The target is the calcineurin-like phosphoesterase domain-containing protein from Thermofilum pendens.

Target sequence: MLVHPAGRAPGGCLVVSDTHCPSGGECPQLVSAFRLTKHLGLECLIVLGDMFEDLHRRVRPGDLRRYFLRAVNGVELPEMLYYTASLSSHDPIFDEPLELRLNGAGLLVVPGVLQLRVEGHLLCALHGDAVVRSGVLAYAVNRVAAAAGRPLLLEEVAKRRYCSPEAWLLAGHTHIPGLDAVRRLGNPGSWKLYWGFGMRYWRHPAFGAILVDRSGVRLLCPRRCGTKSGRS

Starting minibinder sequence: MSERELRDLLEFVRRHRDSRDVFARAYRYARRRGLDLDDLEFAMGYFMLNAGDDDTVDLIDDRGRRRRLTLEEFREEFR

In silico complex, binder last:
Amino acid sequence: MLVHPAGRAPGGCLVVSDTHCPSGGECPQLVSAFRLTKHLGLECLIVLGDMFEDLHRRVRPGDLRRYFLRAVNGVELPEMLYYTASLSSHDPIFDEPLELRLNGAGLLVVPGVLQLRVEGHLLCALHGDAVVRSGVLAYAVNRVAAAAGRPLLLEEVAKRRYCSPEAWLLAGHTHIPGLDAVRRLGNPGSWKLYWGFGMRYWRHPAFGAILVDRSGVRLLCPRRCGTKSGRS
Amino acid sequence: MSERELRDLLEFVRRHRDSRDVFARAYRYARRRGLDLDDLEFAMGYFMLNAGDDDTVDLIDDRGRRRRLTLEEFREEFR
């Protein structure tokens, strides 16, 4: 798996994952992620793969642009979007990074690992399917590992394989949100609304988001991050 | 937007969160009631960040500290 350096982001970034948008229409969860990005005053959005549900084929750049613009349905875009495409399923297939313009905003699609500096933080962003390809198995492995006191296990493995030690490893794929400041690992969890056949997905979406800005690397986690929460 | 209006909007969004068109419904709801679009976007963020029965969100920072923010605290944290 190749690491693609992309320099510096134009500012702070929101990080989300696994929206699983249909390729032919509006994606309400992706629209909501963009609206949250703008509400927080952030300059970019990073999507950690599985942005689409059913686009795992080679597509022309113009077709990808069209699918994206339909998905966001005219929502105001931040200055830059970064998209770390899944290598094994769901996302479009590319051999090399692809740069596009989307109504004045930039889009960088990366097949594999994106290395990016955001407000002084070095990020190593990927989907996470290179360690365990099956999302269901990856979920199960990390749930068992978390119960045994080792949360974000597959993320730790991915970091050792693909990232420098000082980077924050950010990945999706497991749909389990978490943030570990000591190991510098993060997973925002899933924004997937539906399983196939119109049924709700059995792994309820976390709607987690990682915020990378001058204040640090932080996780917003509305559906609990798998641990007992303290109420203020 | 008043706290009551925001609470009613959040309840509407929560009630319809299983709908495929929940965001379109929320937008139409807000337009009919003349609600501020920034408050709509904030409420949608709260809905997307709040999966439970209490309108709160966990914030985990890069020192490992966990805080549970109410809507008011979230607004102050990110204003």
């Amino acid at each position: 798996m190749l690491v693609h350096p992309a320099g510096r982001a134009p500012g702070g970034c929101l990080v989300v994952s696994d929206t699983h948008c249909p390729s032919g229409g509006e994606c309400p969860q992706l629209v909501s992620a963009f609206r949250l990005t703008k509400h927080l005053g952030l300059e970019c959005l990073i999507v950690l793969g599985d942005m689409f549900e059913d686009l795992h084929r080679r597509v022309r750049p113009g077709d990808l642009r069209r699918y994206f613009l339909r998905a966001v349905n005219g929502v105001e875009l931040p200055e830059m979007l970064y998209y770390t495409a899944s290598l094994s399923s769901h996302d479009p297939i590319f051999d090399e990074p692809l740069e596009l313009r989307l109504n004045g905003a930039g889009l960088l699609v990366v097949p594999g690992v994106l290395q990016l500096r955001v407000e002084g933080h070095l990020l190593c962003a990927l989907h996470g399917d290179a360690v365990v390809r099956s999302g269901v198995l990856a979920y199960a492995v990390n749930r068992v590992a978390a119960a045994a006191g080792r949360p974000l296990l597959l993320e730790e493995v991915a970091k050792r394989r693909y990232c420098s030690p000082e980077a924050w490893l950010l990945a999706g794929h497991t749909h389990i949100p978490g943030l570990d400041a000591v190991r510098r690992l993060g997973n925002p969890g899933s924004w997937k609304l539906y399983w196939g056949f119109g049924m709700r997905y059995w792994r309820h979406p976390a709607f987690g988001a990682i915020l990378v800005d001058r204040s640090g690397v932080r996780l917003l986690c509305p559906r609990r991050c798998g641990t007992k929460s303290g109420r203020s | 937007m008043s706290e009551r209006e925001l609470r009613d909007l959040l309840e509407f969004v929560r009630r319809h969160r299983d709908s495929r068109d929940v965001f379109a419904r929320a937008y139409r709801y807000a337009r009919r009631r003349g609600l501020d679009l920034d408050d709509l976007e904030f409420a949608m963020g709260y809905f997307m960040l709040n999966a439970g029965d209490d309108d709160t969100v966990d914030l985990i920072d890069d020192r490992g500290r966990r805080r549970r923010l109410t809507l008011e605290e979230f607004r102050e944290e990110f204003r």

All structures and outcomes below are computed predictions, untested by experiment.

## Design 1

The binder receives isoleucine in place of Met48 and tyrosine in place of Ala51. Predicted binding is greatly reduced relative to the starting design, which remains the reference (the best so far). There, Met48 in helix 3 lies against target Gln29, Ser32, Trp191 and Phe207, and loop residue Ala51 shares a backbone hydrogen bond with target Pro222. The variant cannot be placed reliably, and neither substitution can be singled out.

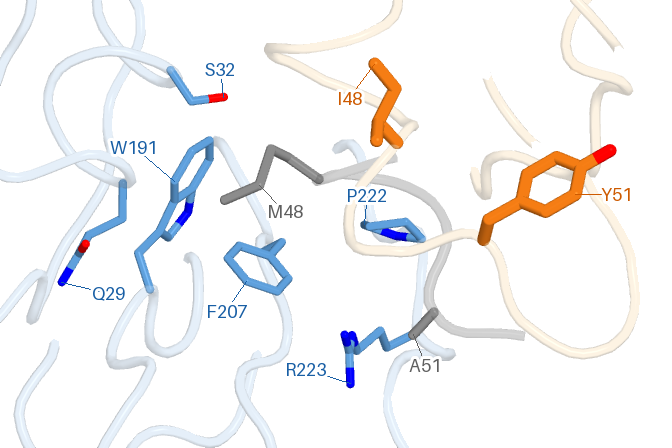
Isoleucine 48 and tyrosine 51 (orange) overlie the old side chains (gray) in the earlier pose, beside target Trp191, Phe207 and Pro222 (blue). The close-ups each come from a single predicted structure, whose polar contacts are dashed; the text goes by what most predictions agree on, which may be fewer bonds.

## Design 2

With threonine in place of Asn50 and glutamate in place of Asp58, predicted binding is improved. Position 50 stays peripheral. In strand 1, Glu58 keeps the backbone hydrogen bond to target Cys221 and adds packing against Cys221, Pro222 and Arg223, plausibly through its longer reach. Elsewhere, binder Asp38 gains a salt bridge to target Arg35. Both substitutions enter the reference.

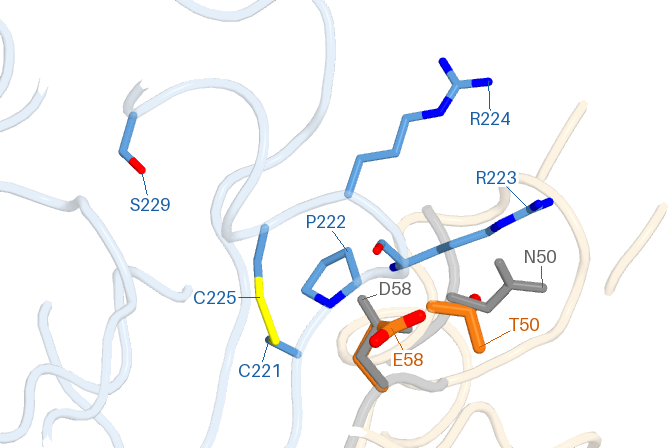
Glu58 and Thr50 replace aspartate and asparagine near target Cys221, Pro222 and Arg223.

## Design 3

Glycine in place of Ala51 and leucine in place of Asp53 greatly improve predicted binding, and both are carried forward. Where Ala51 rests on target Pro222, glycine only grazes it and Phe207. Asp53 has no steady partner, while leucine brushes target Pro222 and Arg223. These faint loop contacts do not explain so large a gain.

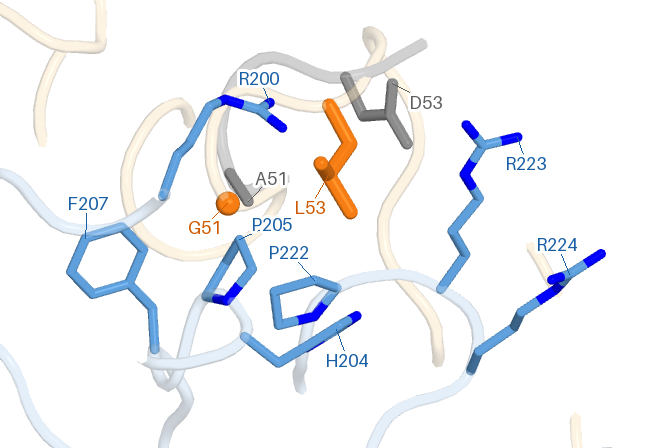
Gly51 and Leu53 replace alanine and aspartate near target Phe207, Pro222 and Arg223.

## Design 4

This design has tyrosine in place of Phe23 and glutamate in place of Met48, and its predicted binding is greatly reduced. In the reference, Phe23 of helix 2 meets target Pro28, Gln29 and Leu193, and Met48 meets target Trp191, Leu193 and Phe207. The binder shifts, bringing Tyr23 to target Arg35 and Glu48 to target Ser32 and Arg35. A new hydrogen bond and salt bridge apparently cannot replace the largely nonpolar packing.

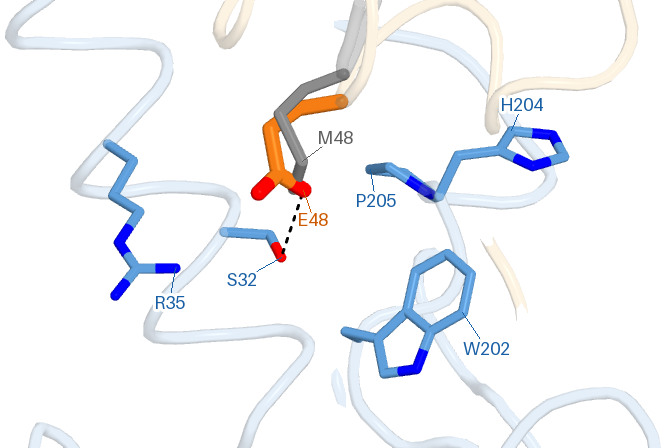
Glutamate in place of Met48 appears near target Ser32 and Arg35, with the old binder superimposed.

## Design 5

Tyrosine in place of Leu59 sharply reduces predicted binding. The leucine, in strand 1, sits against target Arg218 and Leu220, whereas the variant has no dependable pose. A larger, hydroxyl-bearing ring may not fit beside the paired strands.

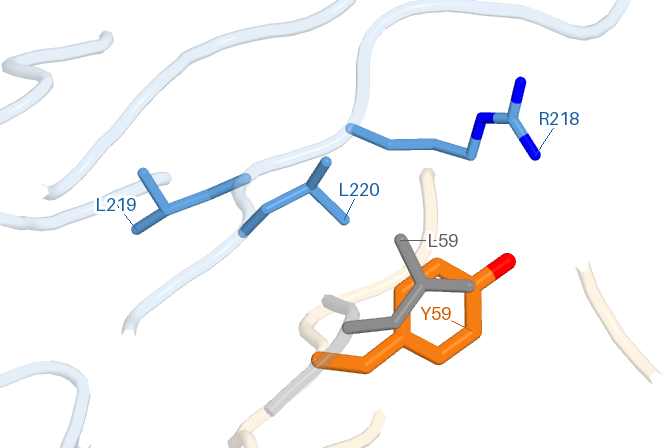
Tyrosine in place of Leu59 is shown with target Arg218, Leu219 and Leu220.

## Design 6

With phenylalanine in place of Tyr27 and methionine in place of Leu49, predicted binding is greatly reduced. Tyr27 only skims target Val31, but Leu49 in helix 3 nestles against target Leu36, Gly208 and Leu220. The binder moves, and neither new residue holds a steady contact. Lost leucine packing is a plausible cause, though it is not tested alone.

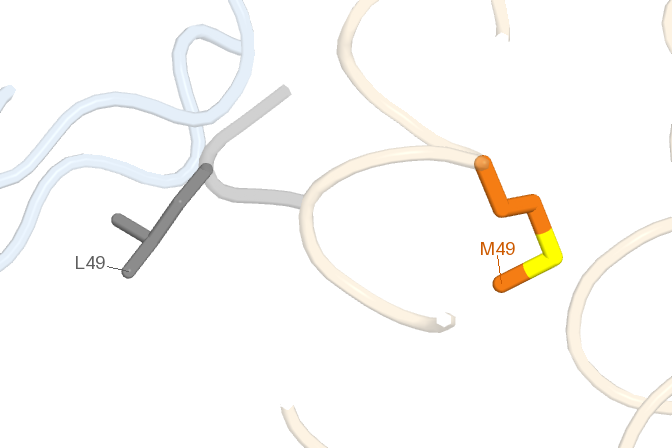
Methionine in place of Leu49 is shown with the old binder laid onto the new pose.

## Design 7

Tyrosine in place of Leu59 is combined with leucine in place of Phe78, and predicted binding is greatly reduced. In the reference, Phe78 of helix 4 contacts target Leu40, Leu211 and Leu220. The variant's placement is uncertain, as with Tyr59 alone, so little can be learned about position 78.

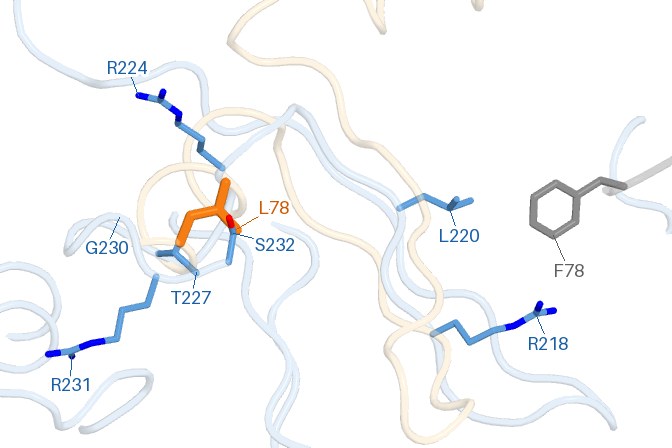
Leucine in place of Phe78 is laid onto the earlier pose, with target Arg218 and Leu220.

## Design 8

Glutamine in place of Arg17 and serine in place of Arg68 strongly reduce predicted binding. Loop residue Arg17 just reaches target Arg200, and Arg68 in strand 2 lies against target Arg223 despite their like charges. Neither replacement keeps a stable contact, suggesting that any relief of repulsion is outweighed by other losses.

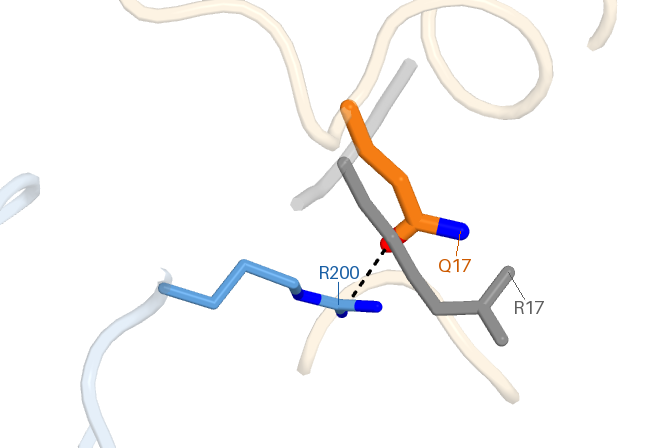
Glutamine in place of Arg17 is drawn with target Arg200.

## Design 9

On its own, tyrosine in place of Phe23 greatly reduces predicted binding. The ring leaves target Pro28, Gln29 and Leu193 for Val31, and binder Phe42 loses target Leu36. The added hydroxyl is probably hard to accommodate in the mostly nonpolar original site.

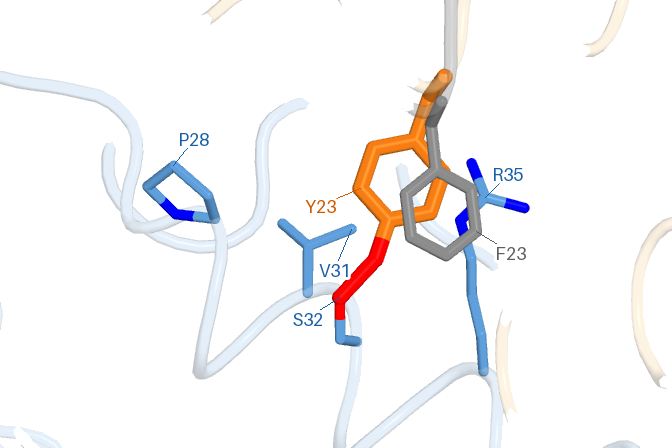
Tyrosine in place of Phe23 appears near target Pro28 and Val31, with the old binder superimposed.

## Design 10

Isoleucine in place of Phe23, with tyrosine in place of Phe74, leaves predicted binding greatly reduced. In a shifted pose, Ile23 meets target Ser32 and Arg35 instead of the Pro28 patch. Position 74, in helix 4, trades target Leu36 and Leu220 for packing and a hydrogen bond with His39. Either loss of hydrophobic contact could be responsible.

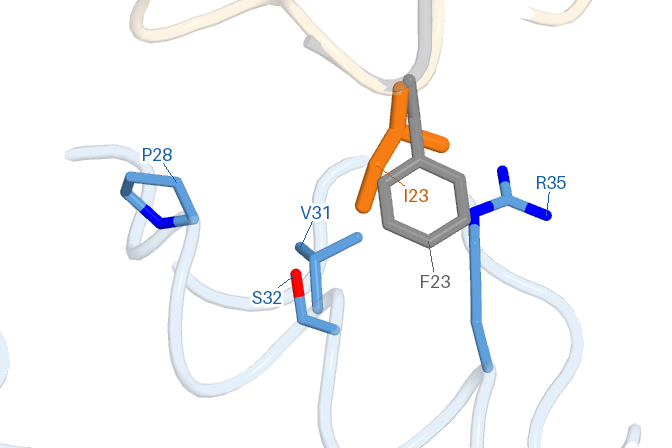
Isoleucine in place of Phe23 appears near target Ser32 and Arg35, with the old binder superimposed.

## Design 11

With only glutamate in place of Met48, predicted binding is greatly reduced. The side chain gives up target Trp191, Leu193 and Phe207 to hydrogen-bond with Ser32, and binder Phe23 loses its partners as the pose moves. The likely reason is the cost of burying a charge against hydrophobic residues.

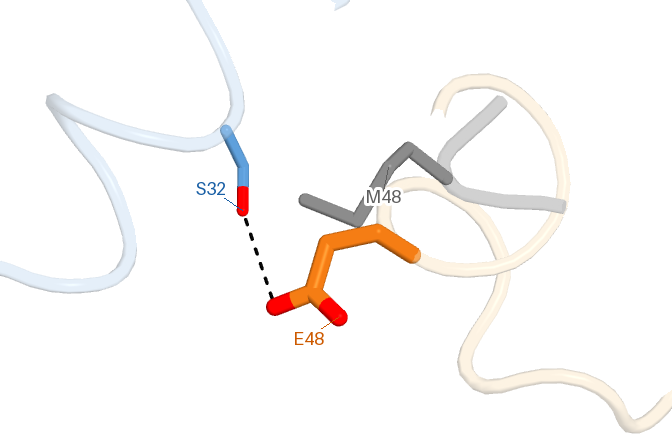
Glutamate in place of Met48 is drawn with target Ser32 and the overlaid old binder.

## Design 12

Alanine in place of Gly45 sharply reduces predicted binding. This helix 3 glycine lightly touches target Ser32, Leu36 and Trp191, and with alanine no reliable complex emerges. The helix may approach too closely to admit even a methyl group.

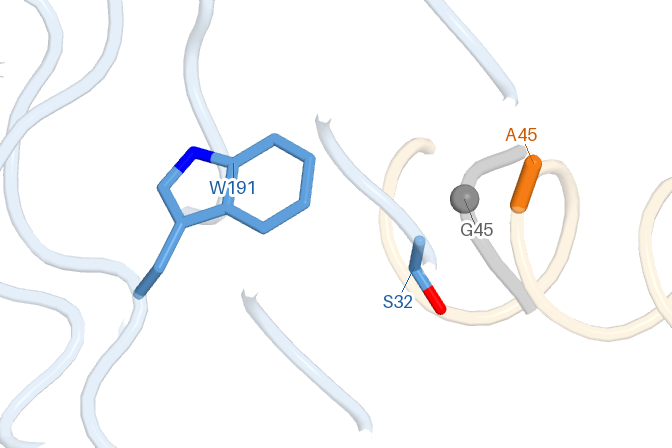
Alanine in place of Gly45 is shown beside target Ser32 and Trp191.

## Design 13

With leucine in place of Phe78 alone, predicted binding is improved, and this becomes the reference. The smaller residue keeps target Leu220 but releases Leu40 and Leu211. Binder Leu49 gains target Ala209, while binder Glu77 loses its salt bridge to target Arg218. Helix 3 may settle better, but the contacts offer no clear explanation.

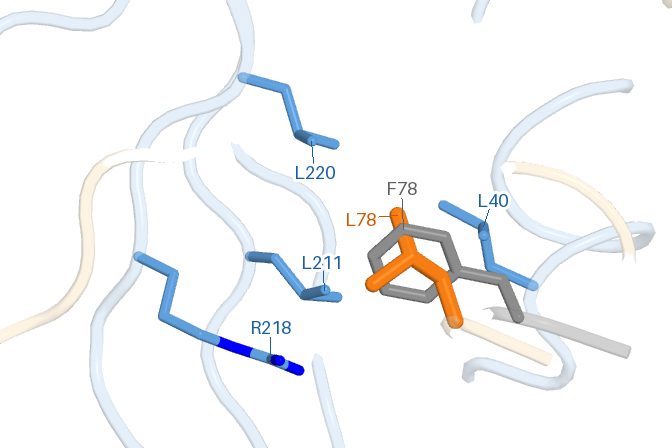
Leucine in place of Phe78 is shown among target Leu40, Leu211, Arg218 and Leu220.

## Design 14

Serine in place of Asp38 greatly reduces predicted binding. The aspartate, in helix 3, forms a salt bridge with target Arg35, which a short, neutral serine cannot do. The variant lacks a trustworthy pose, suggesting that this charge pair helps position the helix.

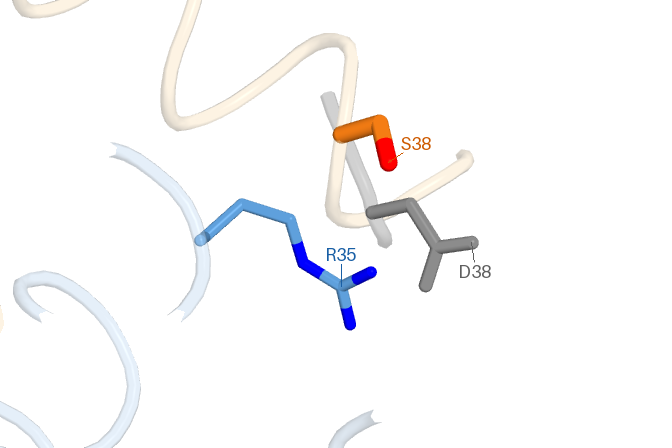
Serine in place of Asp38 is laid onto the earlier pose beside target Arg35.

## Design 15

With tryptophan in place of Phe23, predicted binding is strongly reduced. The larger ring retains target Pro28 and Leu193 but not Gln29. Binder Leu49 also loses target Ala209, and binder Glu58 loses target Pro222, so the extra bulk may disturb the wider fit.

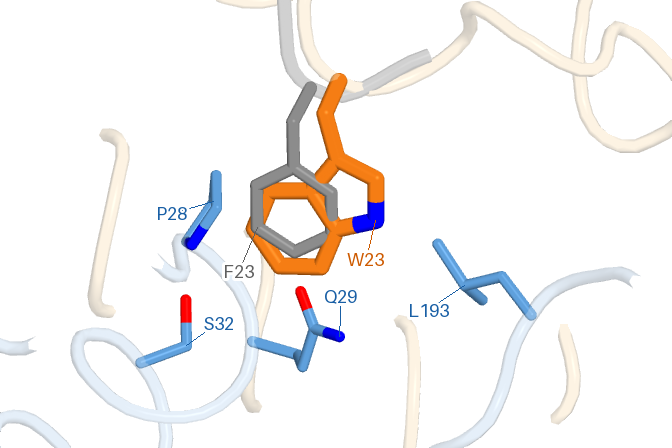
Tryptophan in place of Phe23 is drawn with target Pro28, Gln29, Ser32 and Leu193.

## Design 16

Valine in place of Phe47 and aspartate in place of Glu58 greatly reduce predicted binding. Asp58 keeps the backbone hydrogen bond and its contact with target Arg223, but loses packing against target Cys221 and Pro222. Position 47 has no lasting target contact either way, although it might support the binder's fold. The two effects cannot be separated.

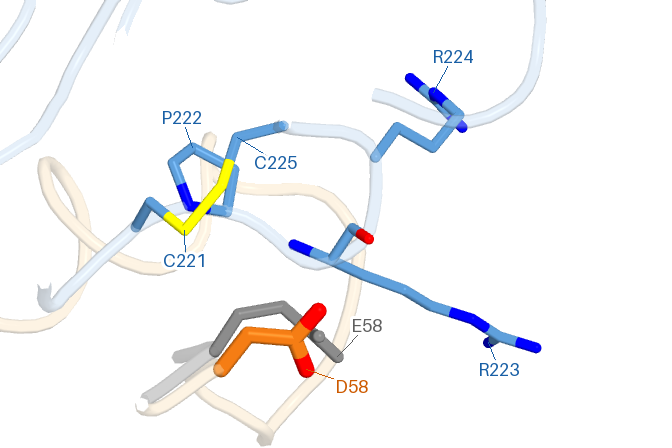
Aspartate in place of Glu58 is shown along target Cys221 to Cys225.

## Design 17

With valine in place of Gly45 and tyrosine in place of Asp62, predicted binding is greatly reduced. In the reference, loop residue Asp62 touches target Trp168 and hydrogen-bonds to the backbone of target Val217. The variant cannot be positioned with confidence. Given the alanine result, crowding at position 45 could suffice, leaving the effect of Tyr62 unknown.

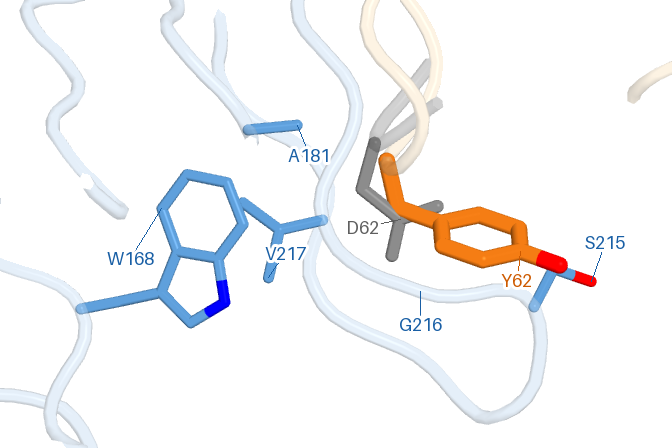
Tyrosine in place of Asp62 appears near target Trp168 and Val217.

## Design 18

Glutamate in place of Met48 and aspartate in place of Leu53 sharply reduce predicted binding. No reliable pose is found. Glutamate again puts a charge where methionine meets target Trp191, Leu193 and Phe207. Any added cost of removing Leu53, which only skirts target Pro222 and Arg223, is unresolved.

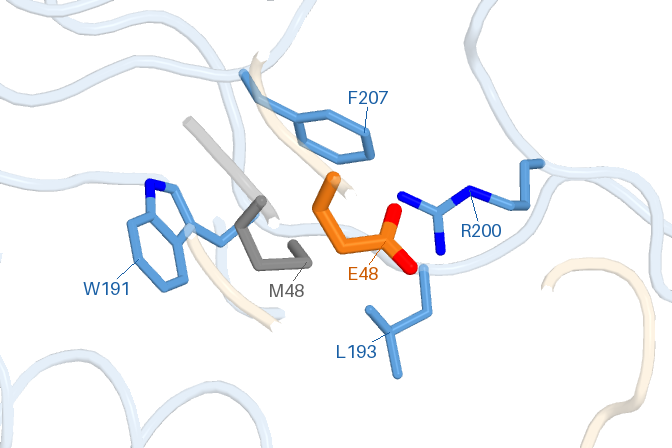
Glutamate in place of Met48 is laid onto the earlier pose beside target Trp191, Leu193 and Phe207.

## What the predictions favor

Design 13 is the best overall, with predicted binding greatly improved over the start. It carries Thr50, Gly51, Leu53, Glu58 and Leu78.

Final sequence: MSERELRDLLEFVRRHRDSRDVFARAYRYARRRGLDLDDLEFAMGYFMLTGGLDDTVELIDDRGRRRRLTLEEFREELR

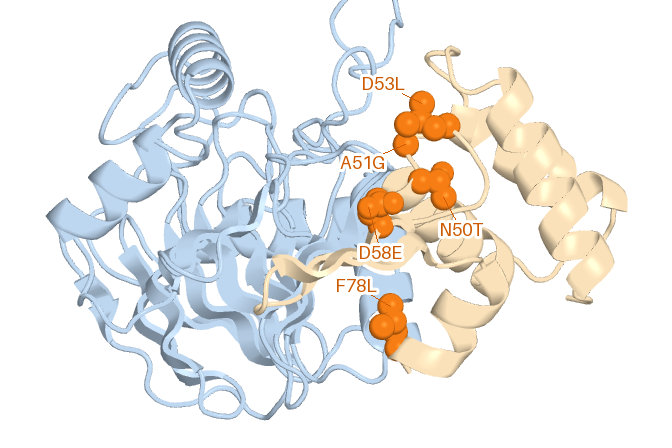
The final complex shows the target in pale blue, the binder in pale orange and the substituted side chains as orange spheres.

The predictions favor a binder whose Glu58, Ile60 and Asp62 pair through their backbones with target Cys221, Leu219 and Val217. Nonpolar side chains carry the adjoining surface: binder Phe23 against target Pro28 and Leu193, binder Met48 against target Trp191 and Phe207, and binder Leu49, Leu59 and Phe74 around target Leu220. Also favored are glycine at binder position 45, leucine over phenylalanine at 78, and aspartate at 38 facing target Arg35. Thr50 with Glu58, and Gly51 with Leu53, are supported only as pairs.

The predictions disfavor tyrosine or tryptophan at binder position 23, serine at 38, added bulk at 45, a negative charge at 48 and tyrosine at 59. In these models, new polar contacts do not compensate for displaced hydrophobic packing.